A nanobody against a bacterial DUF4160 domain-containing protein

The starting design was a nanobody that sat against a helix and the neighboring strands of its target, a bacterial DUF4160 domain-containing protein. All structures and outcomes described here came from computation, and none was measured in an experiment.

The starting nanobody: DVQLQASGGGSVQAGGSLRLSCVASQNISSRFLLGWYRQVPGSQRERVALIADDLTLYAGSVEGRFTISRDNAKNSIYLQMNNLKPEDSAVYYCRAQRGGAYWGQGTQVTVSS

The target: MGKIRRGGYVFIFWKGDHTPKHVHIFCNNREIAKWNIQDWALMGGSINMKIYKILLELEKEGGFEEYENQSG

Residues were numbered sequentially along each chain, not by an antibody scheme.

The binder's CDR2 lay along the helix. Its Ala52, Leu55 and Leu57 covered the target's stretch from Lys53 to Lys60, while its Asp53 and Asp54 formed salt bridges with target Lys53. Binder Leu50 and framework Arg47 rested against target Trp40, the arginine also pairing with target Glu59. From CDR1, Leu33 met target Trp35 and Tyr52, and from CDR3, Arg95 and Gln97 supplied hydrogen bonds. Each round made changes to the binder and was compared with the parent sequence, meaning the best design up to that point.

Round 1. With p.Ala52Tyr, p.Arg95Met, p.Gln97Tyr and p.Gly99Ile, predicted affinity fell sharply. Binder Arg95 had hydrogen-bonded to the backbone of target Asp39 and Trp40, a role methionine's side chain could not fill, and two very small residues had become bulky. Either might have hurt, but the variant could not be placed reliably, so its contacts were unknown.

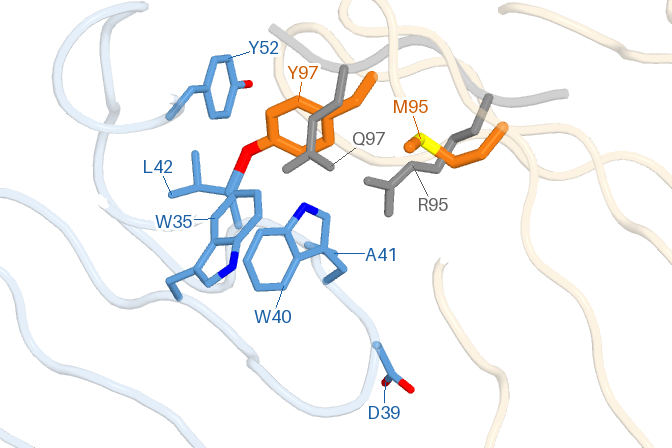
Binder changes p.Gln97Tyr and p.Arg95Met, old side chains gray and new ones orange, with target residues including Trp35, Asp39, Trp40 and Tyr52 in blue. Here and below, any dashes link polar atoms that lie close in one sampled model; the text counts only contacts that most of the models share.

Round 2. On its own, p.Phe32Tyr left predicted affinity about level, and the parent sequence stayed. Both rings only grazed target Met49, so the added hydroxyl probably had little to work with at this edge of the interface.

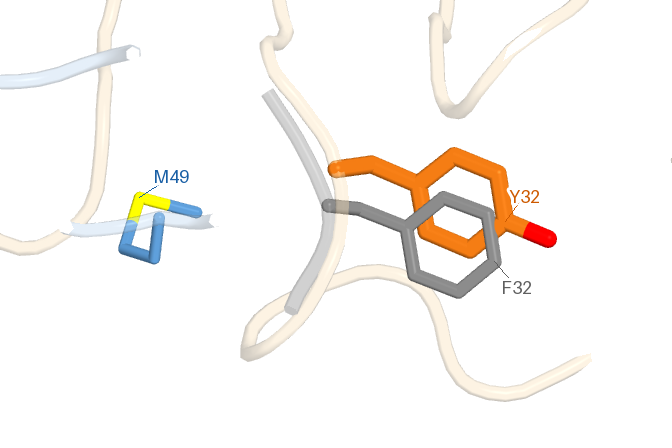
Binder change p.Phe32Tyr beside target Met49.

Round 3. The combination of p.Ser30Thr, p.Leu33Tyr, p.Leu50Arg and p.Leu55Pro was computed to be strongly unfavorable. Binder Leu33 and Leu50 had given the target's aromatic rings nonpolar partners, and binder Leu55 had lain on the helix. Extra bulk, a new charge or proline's backbone constraint could each have disturbed that fit, though no dependable pose emerged to distinguish them.

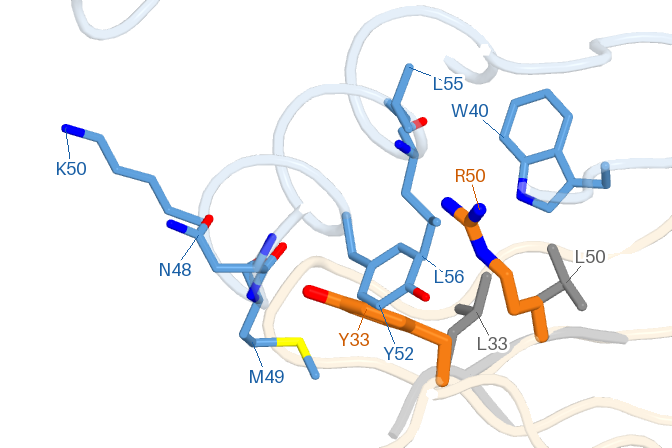
Changes p.Leu33Tyr and p.Leu50Arg, overlaid on the parent's pose, near target Trp40, Met49, Tyr52 and Leu56.

Round 4. After p.Phe32Tyr, p.Leu50Tyr, p.Leu57Ile and p.Arg95Ser, predicted affinity dropped far below the parent's. Serine was probably too short to reach the target backbone as Arg95 had, and the binder leucines facing target Trp40 and Leu56 were reshaped too. The variant's placement was uncertain, leaving these as inferences.

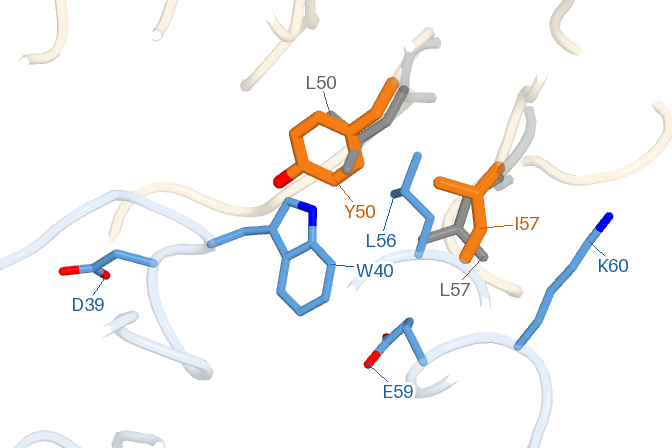
Changes p.Leu57Ile and p.Leu50Tyr with target Trp40, Leu56, Glu59 and Lys60.

Round 5. Next came p.Leu33Gln, p.Leu50Pro, p.Asp54Phe and p.Arg95Lys, together computed to be very unfavorable. No trustworthy pose resulted. Phenylalanine could not keep binder Asp54's salt bridge to target Lys53, and glutamine put a polar group where binder Leu33 had met aromatic rings. Lysine preserved the charge of binder Arg95 but not its hydrogen-bonding geometry.

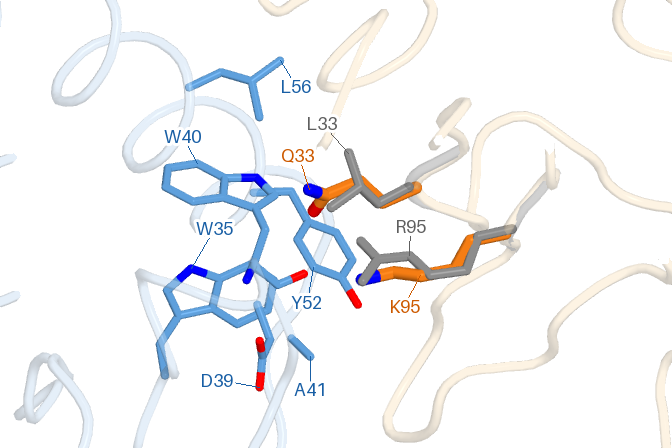
Changes p.Leu33Gln and p.Arg95Lys, superimposed on the parent's pose, with target Trp35, Asp39, Trp40 and Tyr52.

Round 6. With p.Leu55Val, predicted affinity rose, and the variant became the parent sequence. Leucine had contacted target Lys53 and Glu57, whereas valine contacted Lys53 and the nonpolar Leu56. Binder Ala52 also gained contact with target Tyr52 and Lys53. The shorter, branched side chain seemed to let CDR2 settle more closely against the helix.

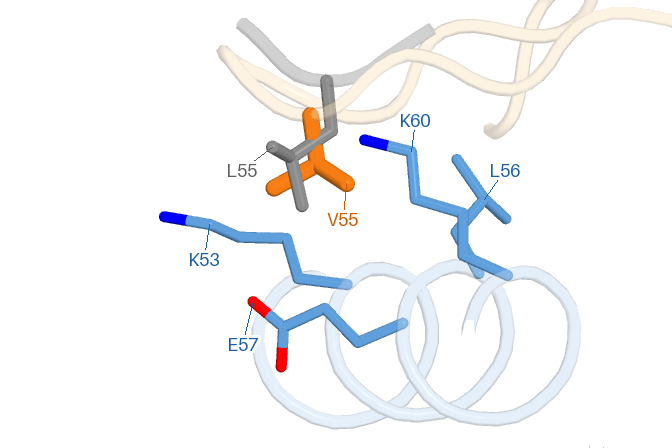
Change p.Leu55Val among target Lys53, Leu56, Glu57 and Lys60.

Round 7. Introducing p.Leu33Ile, p.Ile51Leu, p.Ala52Arg and p.Thr56Ser made predicted affinity fall steeply. Binder Ala52 had been nestled against target Tyr52, Lys53 and Leu56, where a long, positive arginine plausibly met both crowding and repulsion. It was the least conservative change, but with three companions and no reliable pose it could not take sole blame.

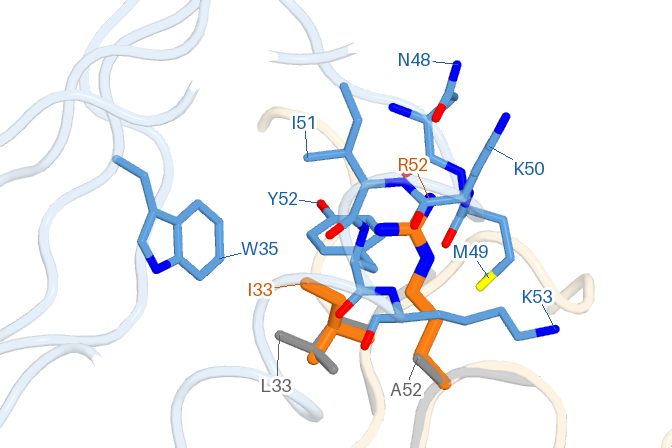
Changes p.Ala52Arg and p.Leu33Ile, laid onto the parent's pose, near target Trp35, Met49, Tyr52 and Lys53.

Round 8. The set p.Leu57Phe, p.Arg95Tyr, p.Gln97Val and p.Gly99Ser was computed to be highly unfavorable. Binder Leu57 had fitted against target Leu56, Glu59 and Lys60, and binder Arg95 had bonded to the backbone of target Trp40. Rigid rings may have suited neither site, although the new arrangement was too uncertain to inspect.

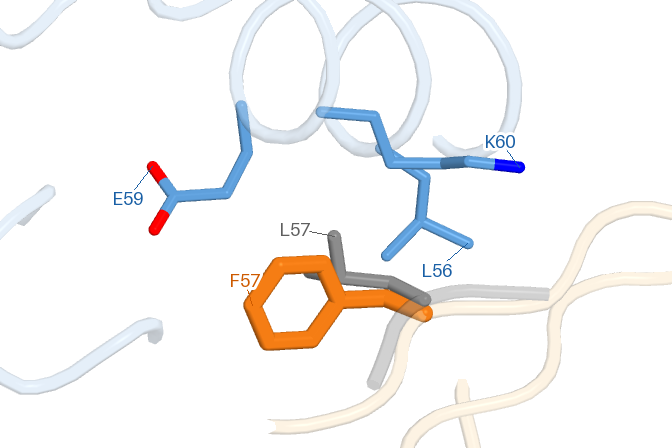
Change p.Leu57Phe with target Leu56, Glu59 and Lys60.

Round 9. The set p.Ser30Asn, p.Phe32Tyr, p.Gln97Asp and p.Gly99Asn was computed to be favorable, and all four were carried forward. Binder Gly99 had only brushed target Leu42 and Tyr52. Asparagine there lay against target Leu42 and Ser46, hydrogen-bonded to the backbone of target Ile47, and used its own backbone to bond with target Tyr52. Binder Asp97 gave up glutamine's contacts with target Trp35 and Ala41, but kept the backbone bond to Tyr52 and added one from its side chain. Binder positions 30 and 32 still just skimmed target Met49. The short polar pair in CDR3 was therefore the likelier source of the gain, though neither change was isolated.

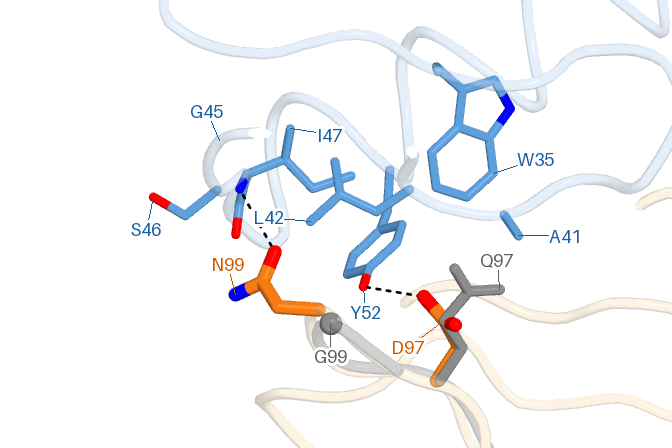
Changes p.Gln97Asp and p.Gly99Asn with target Trp35, Leu42, Ser46, Ile47 and Tyr52.

Round 10. The single change p.Arg95Ser brought a large fall in predicted affinity. The hydrogen bond to the backbone of target Trp40 vanished, and serine found no lasting partner. The binder shifted: its Tyr32 moved onto target Met49 and Tyr52, but its Leu33 lost target Trp35 and Leu56, and its Ala52 lost target Lys53. Arginine's long reach apparently helped hold the whole nanobody in position.

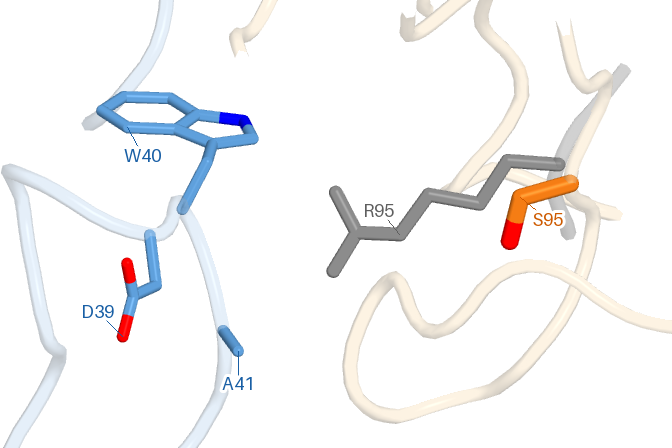
Change p.Arg95Ser beside target Asp39, Trp40 and Ala41.

Round 11. Pairing p.Leu33Phe with p.Ala52Pro was computed to be markedly unfavorable. Both original binder residues had touched target Tyr52, so a larger ring and a more constrained backbone may have spoiled the fit around it. The model offered no credible placement against which to check that idea.

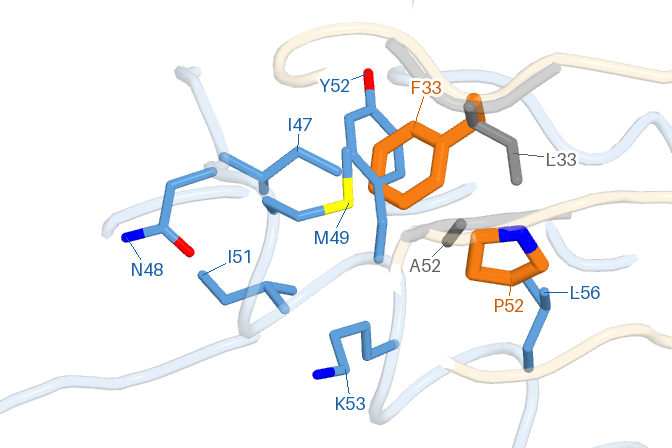
Changes p.Leu33Phe and p.Ala52Pro, overlaid on the parent's pose, with target Met49, Tyr52, Lys53 and Leu56.

Round 12. With p.Gly100Ile and p.Ala101Val, predicted affinity rose, and both joined the parent sequence. Binder position 100 had no persistent target contact before or after, and binder Val101 gained only a glancing one with target Ala41. The contacts did not explain the result. Branched side chains might have stiffened CDR3, but that was conjecture.

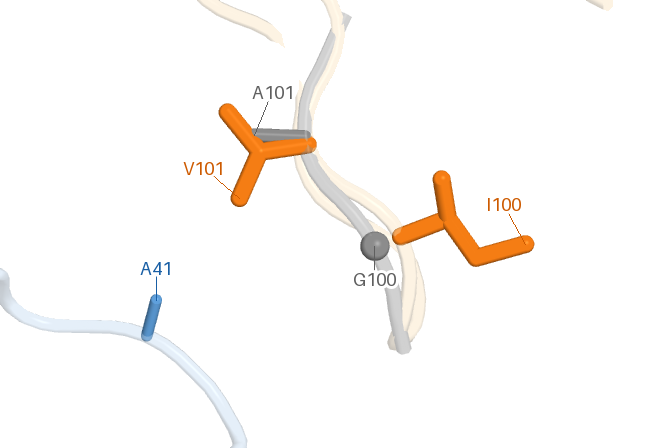
Changes p.Ala101Val and p.Gly100Ile with target Ala41.

Round 13. Under p.Asn99Arg alone, predicted affinity fell a long way. Arginine kept only a faint touch on target Leu42 and lost asparagine's contact with target Ser46 and its hydrogen bonds to Ile47 and Tyr52. The backbone of binder Arg98 picked up a bond to target Tyr52, evidently too little to compensate. This target loop seemed to suit a compact amide that could engage its backbone at close range.

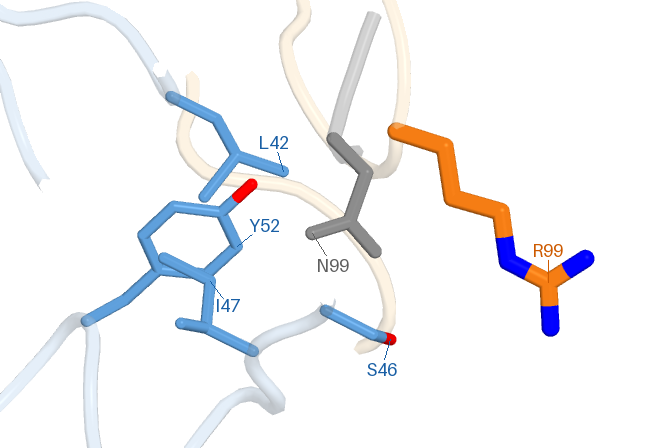
Change p.Asn99Arg among target Leu42, Ser46, Ile47 and Tyr52.

Round 14. Together, p.Leu33Trp, p.Ala52Met, p.Asp54Tyr and p.Asn99Ser were computed to be strongly unfavorable. Binder Leu33 and Ala52 had shared target Tyr52 and Leu56, and enlarging both probably crowded that patch. The acid paired with target Lys53 and the amide bonded to target Ile47 were also gone. Where the variant sat remained unresolved.

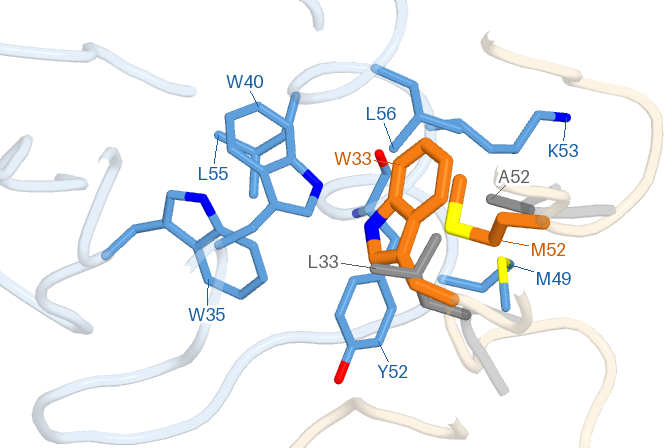
Changes p.Leu33Trp and p.Ala52Met, superimposed on the parent's pose, near target Trp35, Trp40, Tyr52 and Leu56.

Round 15. Following p.Leu33Glu, p.Ala52Tyr, p.Thr56Gln and p.Asp97Leu, predicted affinity fell heavily. No convincing pose was found, but the chemistry looked inverted: a charge replaced the leucine against target Tyr52 and Leu56, while a leucine replaced the aspartate hydrogen-bonded to that tyrosine. Binder Thr56 had bonded to target Lys60 through its backbone, so the effect of its replacement was harder to judge.

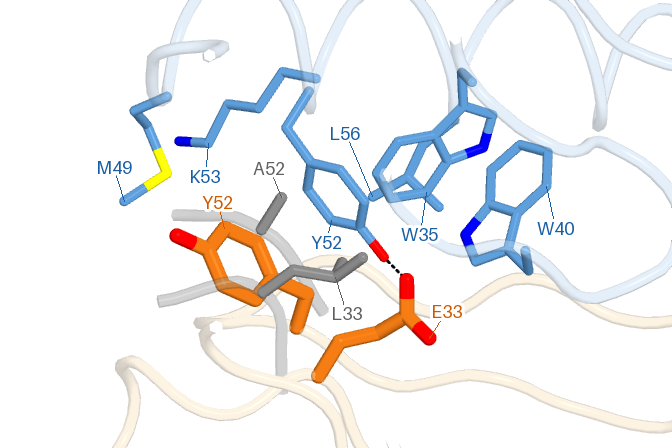
Changes p.Ala52Tyr and p.Leu33Glu with target Trp35, Tyr52, Lys53 and Leu56.

Round 16. The CDR2 changes p.Leu50Gly, p.Asp54Glu, p.Val55Ala and p.Thr56Arg were computed to be deeply unfavorable. Trimming binder Leu50 and Val55 removed nonpolar surface that had covered target Trp40, Lys53 and Leu56, and arginine added positive charge at a position that had adjoined target Lys60. Both were plausible costs, unconfirmed without a reliable structure.

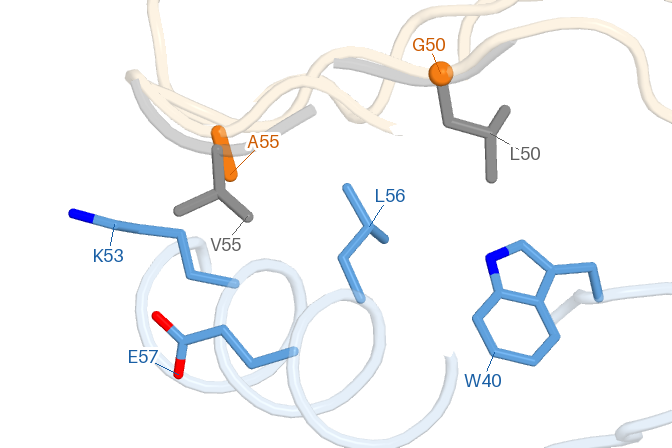
Changes p.Val55Ala and p.Leu50Gly, laid onto the parent's pose, with target Trp40, Lys53, Leu56 and Glu57.

Round 17. With p.Leu57Tyr and p.Asp97Leu, predicted affinity fell sharply. Binder Tyr57 kept target Glu59 and Lys60 but lost Leu56. Binder Leu97 leaned on target Trp35 and Tyr52 without aspartate's hydrogen bonds. Nearby, binder Asn99 lost its hold on target Ser46, Ile47 and Tyr52, while the backbone of binder Arg98 bonded to that tyrosine instead. This suggested that Asp97 had supported Asn99, although the two changes were not tested separately.

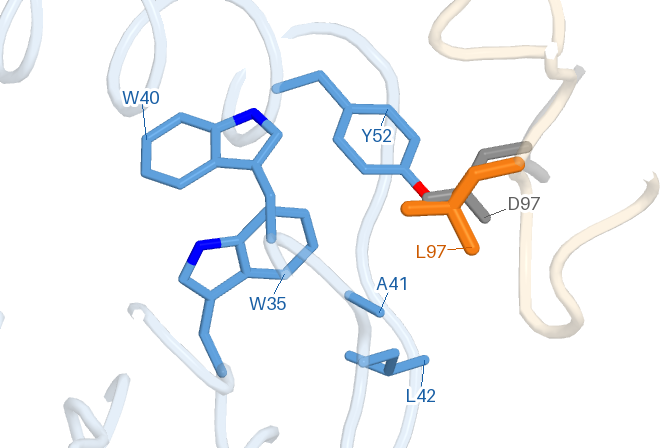
Change p.Asp97Leu with target Trp35, Trp40, Ala41, Leu42 and Tyr52.

The best design overall was the one from round 12. It carried p.Ser30Asn, p.Phe32Tyr, p.Leu55Val, p.Gln97Asp, p.Gly99Asn, p.Gly100Ile and p.Ala101Val. Its predicted affinity stood far above that of the start, and its interface was modelled with confidence.

Its sequence: DVQLQASGGGSVQAGGSLRLSCVASQNISNRYLLGWYRQVPGSQRERVALIADDVTLYAGSVEGRFTISRDNAKNSIYLQMNNLKPEDSAVYYCRADRNIVYWGQGTQVTVSS

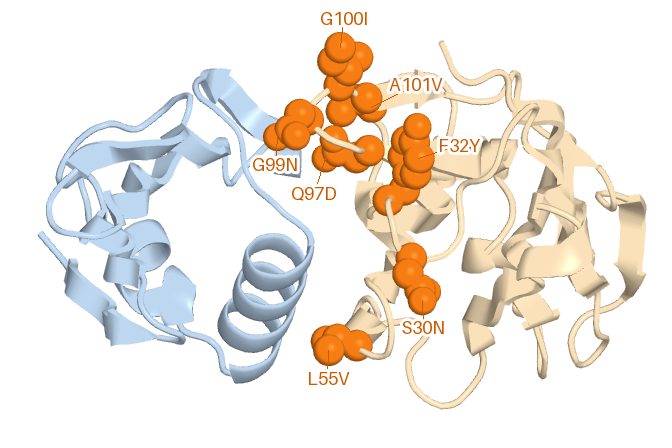
The whole final complex, with the target pale blue, the binder pale orange and the side chains that differ from the start as orange spheres.

So what did this target want from a binder? Along the helix and the adjoining Trp40, the predictions favored modestly sized nonpolar side chains: binder Leu33, Leu50, Ala52, Val55 and Leu57, all gathered around target Leu56. Among these, only valine at 55 was tested by itself. Complementary charges bordered that patch, with binder Asp53 and Asp54 facing target Lys53 and binder Arg47 facing target Glu59, though their individual worth went untested.

In CDR3, the predictions favored hydrogen bonding at the proper reach: a long Arg95 for the backbone of target Trp40, a short Asp97 for target Tyr52, and a compact Asn99 for the target loop at Ser46 and Ile47. Isoleucine and valine at binder positions 100 and 101 were favored as a pair, for unclear reasons, while position 32 accepted phenylalanine or tyrosine.

The clearest things to avoid, by these predictions, were serine at binder position 95 and arginine at 99, each very costly alone. On the weaker evidence of combined changes, the predictions also disfavored enlarging binder Ala52, replacing its leucines at 33, 50 and 57, and trading its Asp54 or Asp97 for a hydrophobic side chain.